A histidine in a short loop marks the site on this target, an ECF-subfamily RNA polymerase sigma-70 factor from Longibaculum muris. The site also takes in several helices and a tyrosine-bearing strand, and the binder is a 124-residue nanobody. All structures and outcomes here are computed, with no measurements behind them.

Target sequence: MKKDEIDLLYQKYYYSLFLFAFSLTHQKADAEDLVMNTFVKALLSFEDGNLKAWLYTVLKNEFYNMTKKKKYVYTQTEIHFDCFQSSDDVLKECIHEEHKRWLYKNIYQLPKIEREVILLSVQDDLSDVEISQILNISVNYMRVIRYRVKEKLRKLSIEEDYL

Starting nanobody: QVQLQESGGGLVQAGGSLRLSCAASGRTDGIKYMGWFRQAPGKEREFVAAVDEDGYYLYYADSVKGRFTISRDNAKNTVFLQMNSLKPEDTAVYYCAGKLIIGVVFSPGNYDYWGKGTQVTVSS

Numbering runs sequentially along each chain, not by an antibody scheme. In the starting model, the nanobody's CDR2 and adjoining framework pair with target strand Y72–T75, CDR1 lies near target Q109–R115, and CDR3 reaches target H26 and I79. Replacements are always in the nanobody, and each candidate is compared with the baseline, the best design so far.

## Candidate 1

Y56E+Y57F+G103E alters CDR2 and CDR3. Y56 packs on target F63 and T67 and pairs with the Y72 backbone. Y57 lies against target T25, Q27, Y72 and Y74 and hydrogen-bonds to D30, while G103 grazes Q85 and S86. The candidate scores far below the baseline. No reliable pose emerges, so the cause is unresolved, though a carboxylate may suit Y56's partly nonpolar surroundings poorly.

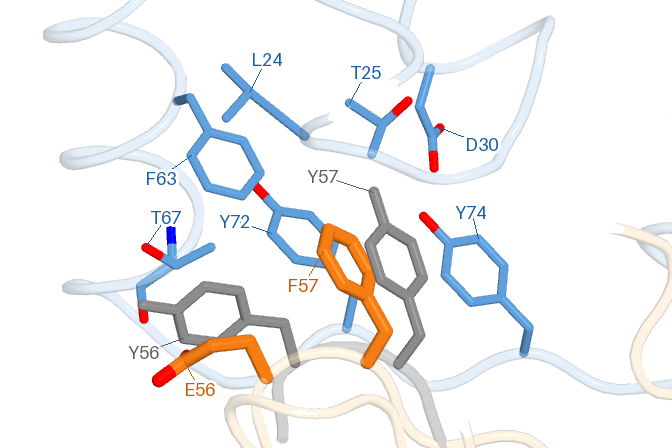
Y57F and Y56E near target D30, F63, Y72 and Y74, with old side chains gray, new ones orange and target residues blue. The close-ups each come from a single predicted structure, whose polar contacts are dashed; the text goes by what most predictions agree on, which may be fewer bonds.

## Candidate 2

In CDR3, I101L+I102W changes a residue that brushes target S87 and Q109, and another that packs on F22 and H26 and pairs with the S87 backbone. Scoring above the starting design, this becomes the baseline. L101 packs on target Q109, while W102 keeps H26 and hydrogen-bonds to Q109 and the Y108 backbone. The indole may bridge loop and helix, but the replacements cannot be credited separately here.

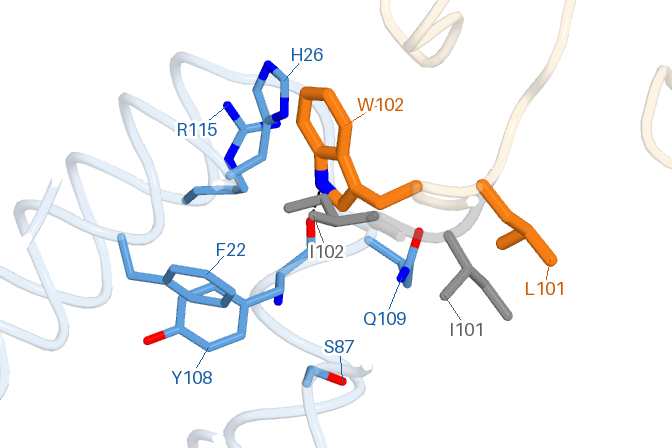
I102W and I101L beside target H26, Y108 and Q109.

## Candidate 3

L100S replaces a CDR3 leucine at the fringe of target Q109. It scores about level with the baseline and is not kept. Serine makes equally little contact, suggesting that this side chain contributes little to the interface.

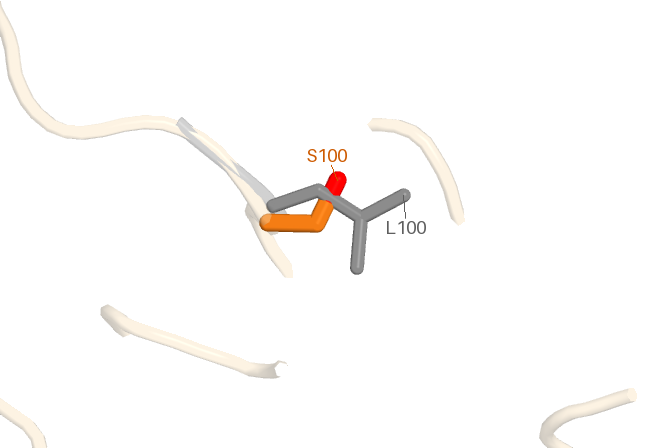
L100S, with no target residue close enough to draw.

## Candidate 4

G55Y+Y59K acts on CDR2, where the G55 backbone hydrogen-bonds to target K71 and Y59 packs on Y74, I79 and F84. The pair falls far below the baseline. Y55 rests on K71 without that bond, and K59 only skims I79 and F81. Lost aromatic packing or lost glycine flexibility could be responsible.

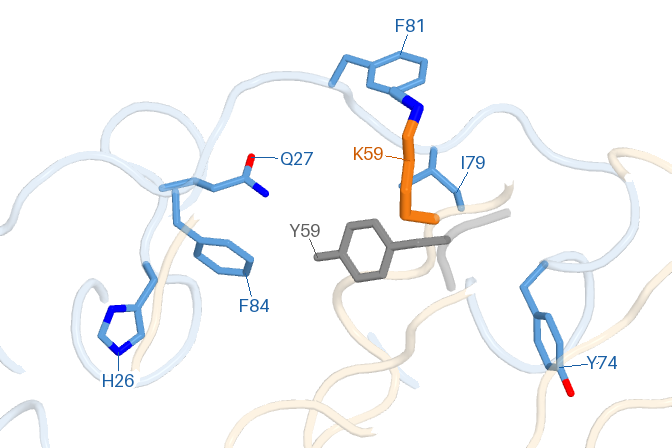
Y59K near target Y74, I79 and F84.

## Candidate 5

G30P replaces a CDR1 glycine in faint contact with target P111. This scores below the baseline. Proline packs on target L110 and P111, but nanobody D29 leaves P111 and K32 stops packing on Q109. The rigid ring probably displaces its neighbours.

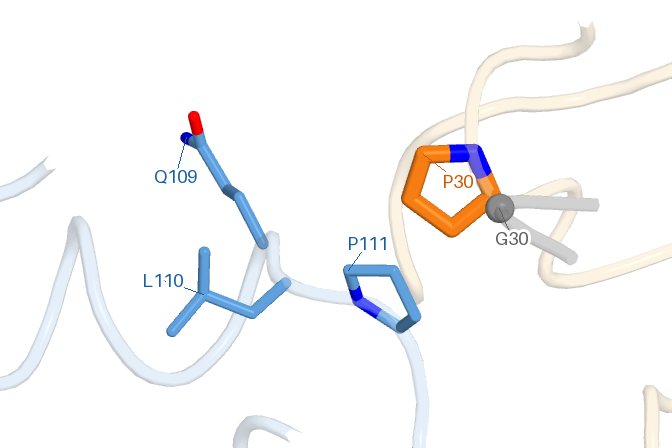
G30P beside target Q109, L110 and P111.

## Candidate 6

L101Y+W102I revisits CDR3, where L101 packs on target Q109 and W102 links H26 to Y108 and Q109. The result is far below the baseline. Y101 still meets Q109, whereas I102 packs on F22 and H26 without hydrogen bonds to the helix. That loss is a plausible cause, though tyrosine may contribute.

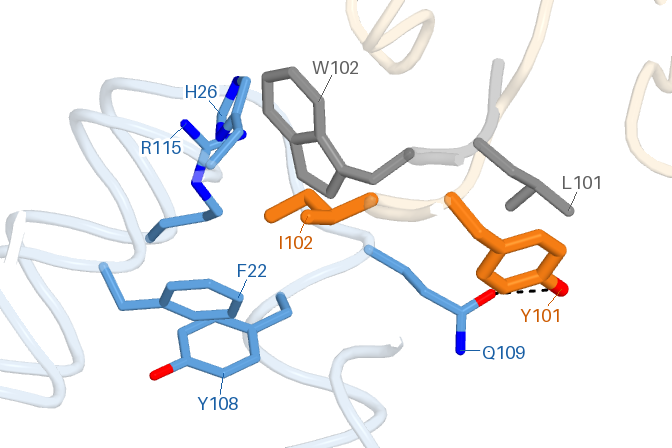
W102I and L101Y near target F22, H26 and Q109.

## Candidate 7

Y57N removes the CDR2 ring that contacts target T25, Q27, D30, Y72 and Y74. The score is essentially unchanged, and the baseline stays. N57 hydrogen-bonds to the T25 backbone and packs on Y74, while nanobody Y56 takes over the bond to D30. These polar contacts may offset the lost packing.

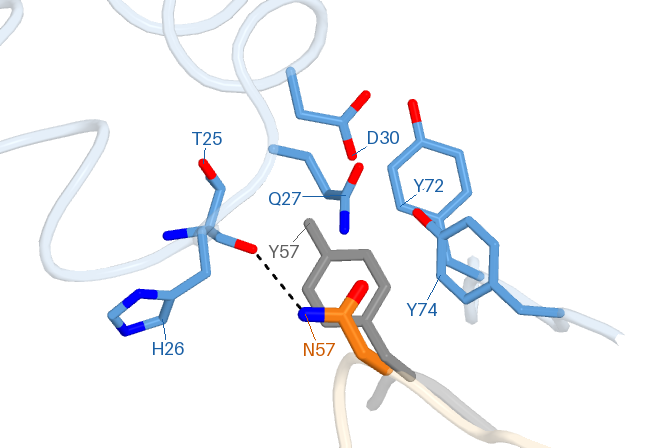
Y57N among target T25, D30 and Y74.

## Candidate 8

F106L exchanges a CDR3 ring resting on target Q76 and I79. It scores above the baseline and is carried forward. Leucine keeps those partners and adds H80, perhaps fitting the helix surface more closely. Nanobody Y60 loses its backbone pairing with target Y74 and Q76, however, so contacts only partly explain the gain.

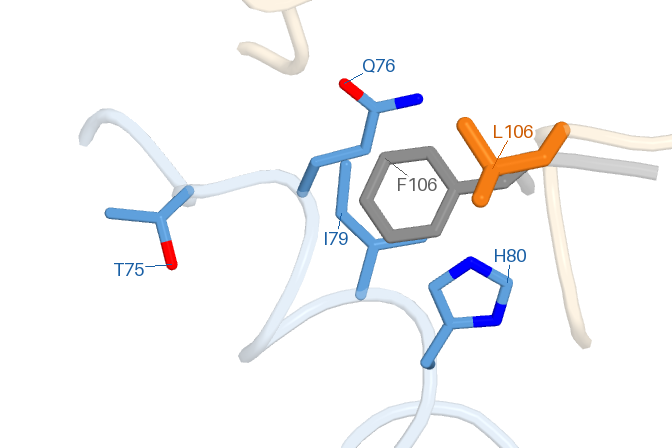
F106L against target Q76, I79 and H80.

## Candidate 9

W102I alone replaces the tryptophan spanning target H26, Y108 and Q109. The score drops far below the baseline. Isoleucine packs on H26 and Y108, but the hydrogen bonds to the helix vanish. This isolates tryptophan's importance and suggests that aliphatic packing cannot stand in for the broad indole and its NH donor.

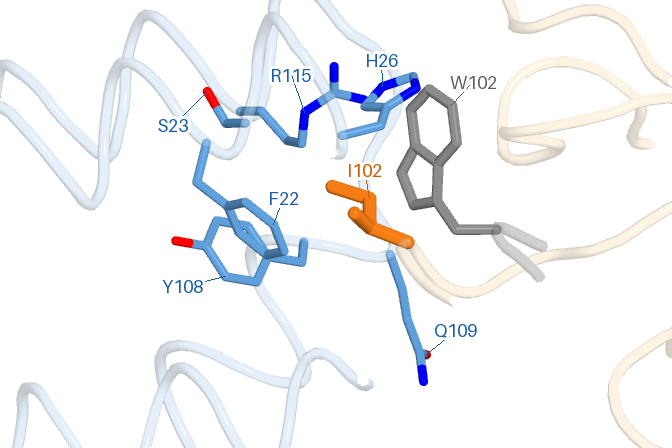
W102I near target H26, Y108 and Q109.

## Candidate 10

L101S+W102I changes the leucine on target Q109 along with the tryptophan between H26 and Y108. It ends far below the baseline. S101 has no stable partner, and I102 packs on target F22, H26 and Y108. Since W102I alone causes a large drop, serine's effect is unknown.

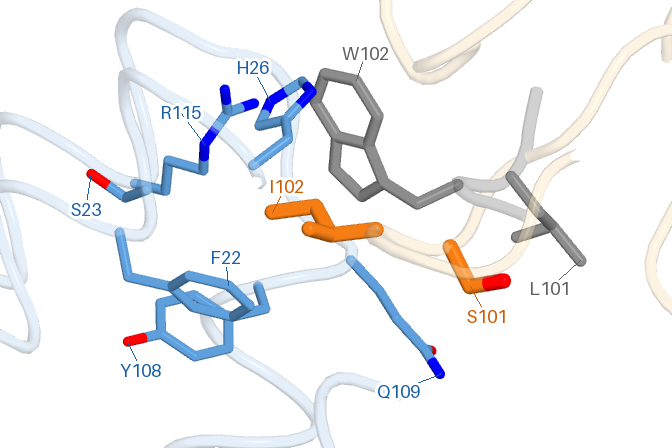
W102I and L101S near target F22, H26, Y108 and Q109.

## Candidate 11

K32Y+L58A spans CDR1 and CDR2. K32 hydrogen-bonds to the target Q109 backbone but sits near the like-charged R115. L58 packs on target K71 and V73 and pairs with Y72 and Y74. Together the replacements score far below the baseline. Y32 engages H26 and R115, while nanobody W102 loses its bonds to Y108 and Q109, possibly through crowding. A58 retains strand pairing but no packing, which may also matter.

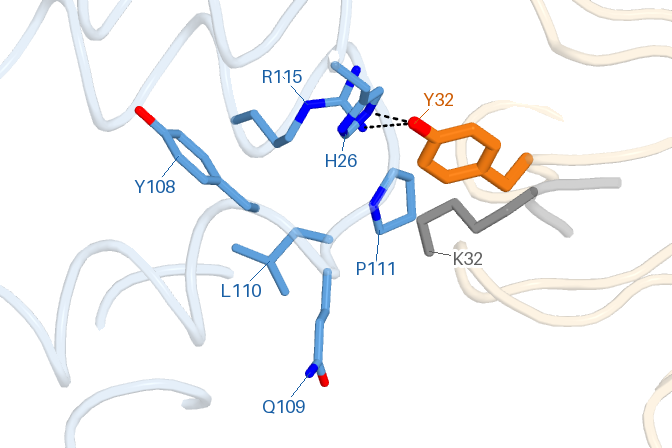
K32Y near target H26, Q109 and R115.

## Candidate 12

Y57I+L101F replaces the tyrosine contacting target T25, Q27, D30, Y72 and Y74, and the leucine on Q109. Far below the baseline is where this pair scores. The model settles on no dependable complex, leaving no contacts to explain it. Isoleucine cannot form the side-chain hydrogen bonds of tyrosine or asparagine, but phenylalanine could equally be responsible.

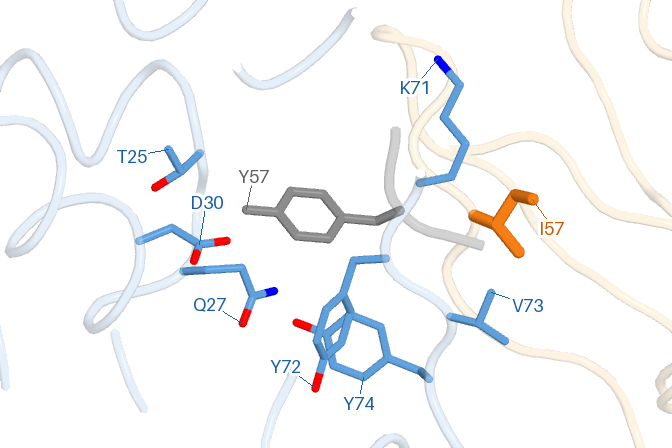
Y57I, laid onto the earlier design's pose, near target T25, D30 and Y74.

## Candidate 13

D54E+Y57N+L106I affects three patches. D54 packs on target F63 and forms a salt bridge with K112, Y57 lies between the H26 loop and the strand, and L106 covers Q76, I79 and H80. The combination scores far below the baseline. E54 keeps the salt bridge, N57 holds only Y74, and I106 loses Q76. Y57N was neutral earlier, so the other replacements, or their interplay with it, are likelier causes.

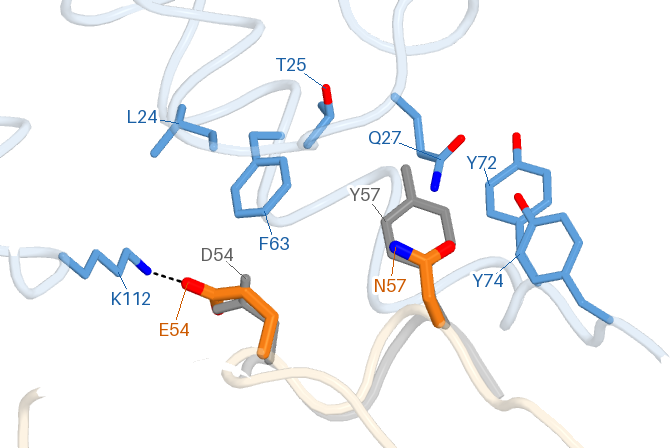
Y57N and D54E near target F63, Y74 and K112.

## Candidate 14

W102L puts leucine in place of the indole that contacts target H26, Y108 and Q109. This scores far below the baseline. Like isoleucine, leucine packs on H26 and Y108 without hydrogen bonds, suggesting that different branching cannot make up for the ring.

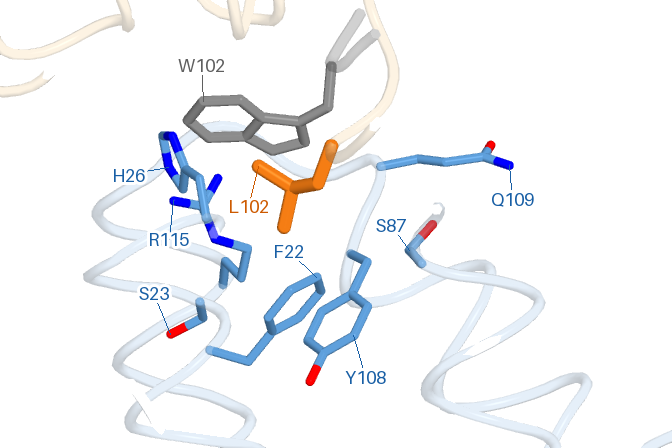
W102L near target H26, Y108 and Q109.

## Candidate 15

K32N+Y33F+V105I changes the lysine bound to target Q109 near R115, a CDR1 tyrosine with no stable partner, and a CDR3 valine on I79. The trio scores above the baseline and replaces it. N32 hydrogen-bonds to R115 and the Q109 and L110 backbone, F33 remains without a partner, and I105 packs on I79. Nanobody D29 gains target Y141, while E53 loses its salt bridge with R115. Relief of charge repulsion may help, though no replacement is isolated.

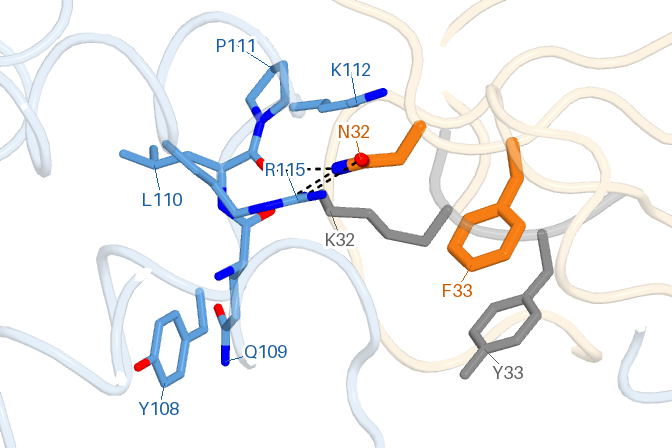
K32N and Y33F near target Q109, L110 and R115.

## Candidate 16

N32Q+E53K lengthens the amide bound to target Q109, L110 and R115, and reverses the charge of a CDR2 residue packed on K112. The candidate lands far below the baseline. Q32 keeps R115 but shifts its backbone bonding to K112, which K53 scarcely reaches. Repulsion from this basic patch and the amide's extra length are both plausible causes.

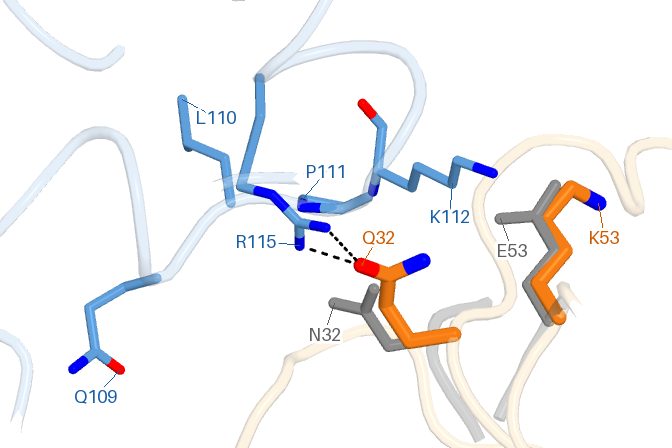
N32Q and E53K near target Q109, K112 and R115.

## Overall design

Candidate 15 is the best design, carrying K32N+Y33F+I101L+I102W+V105I+F106L. It scores far above the start, with a confidently predicted interface.

Final sequence: QVQLQESGGGLVQAGGSLRLSCAASGRTDGINFMGWFRQAPGKEREFVAAVDEDGYYLYYADSVKGRFTISRDNAKNTVFLQMNSLKPEDTAVYYCAGKLLWGVILSPGNYDYWGKGTQVTVSS

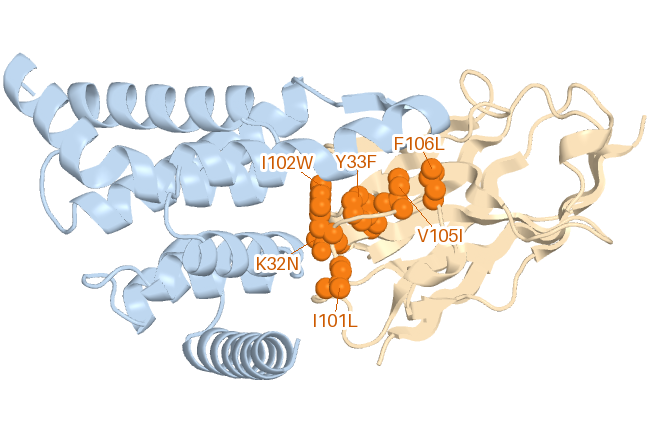
The final complex, with the target pale blue, the nanobody pale orange and changed side chains as orange spheres.

The predictions most clearly favor tryptophan at nanobody position 102, bridging target H26 and Q109, and leucine over phenylalanine at 106, against Q76 and I79. The best model pairs nanobody Y56, L58 and Y60 with the target strand and adjoining Q76, with Y56 and Y59 supplying aromatic packing. Position 57 accepts tyrosine or, in one setting, asparagine, both able to hydrogen-bond. On evidence from combined replacements, the basic K112–R115 patch appears to suit a short neutral amide at nanobody 32 and acids at 53 and 54.

The predictions disfavor isoleucine or leucine at 102 and proline at 30. More tentatively, they argue against bulk at 32 or 55, removing the packing side chains at 56, 58 or 59, and positive charge facing target K112.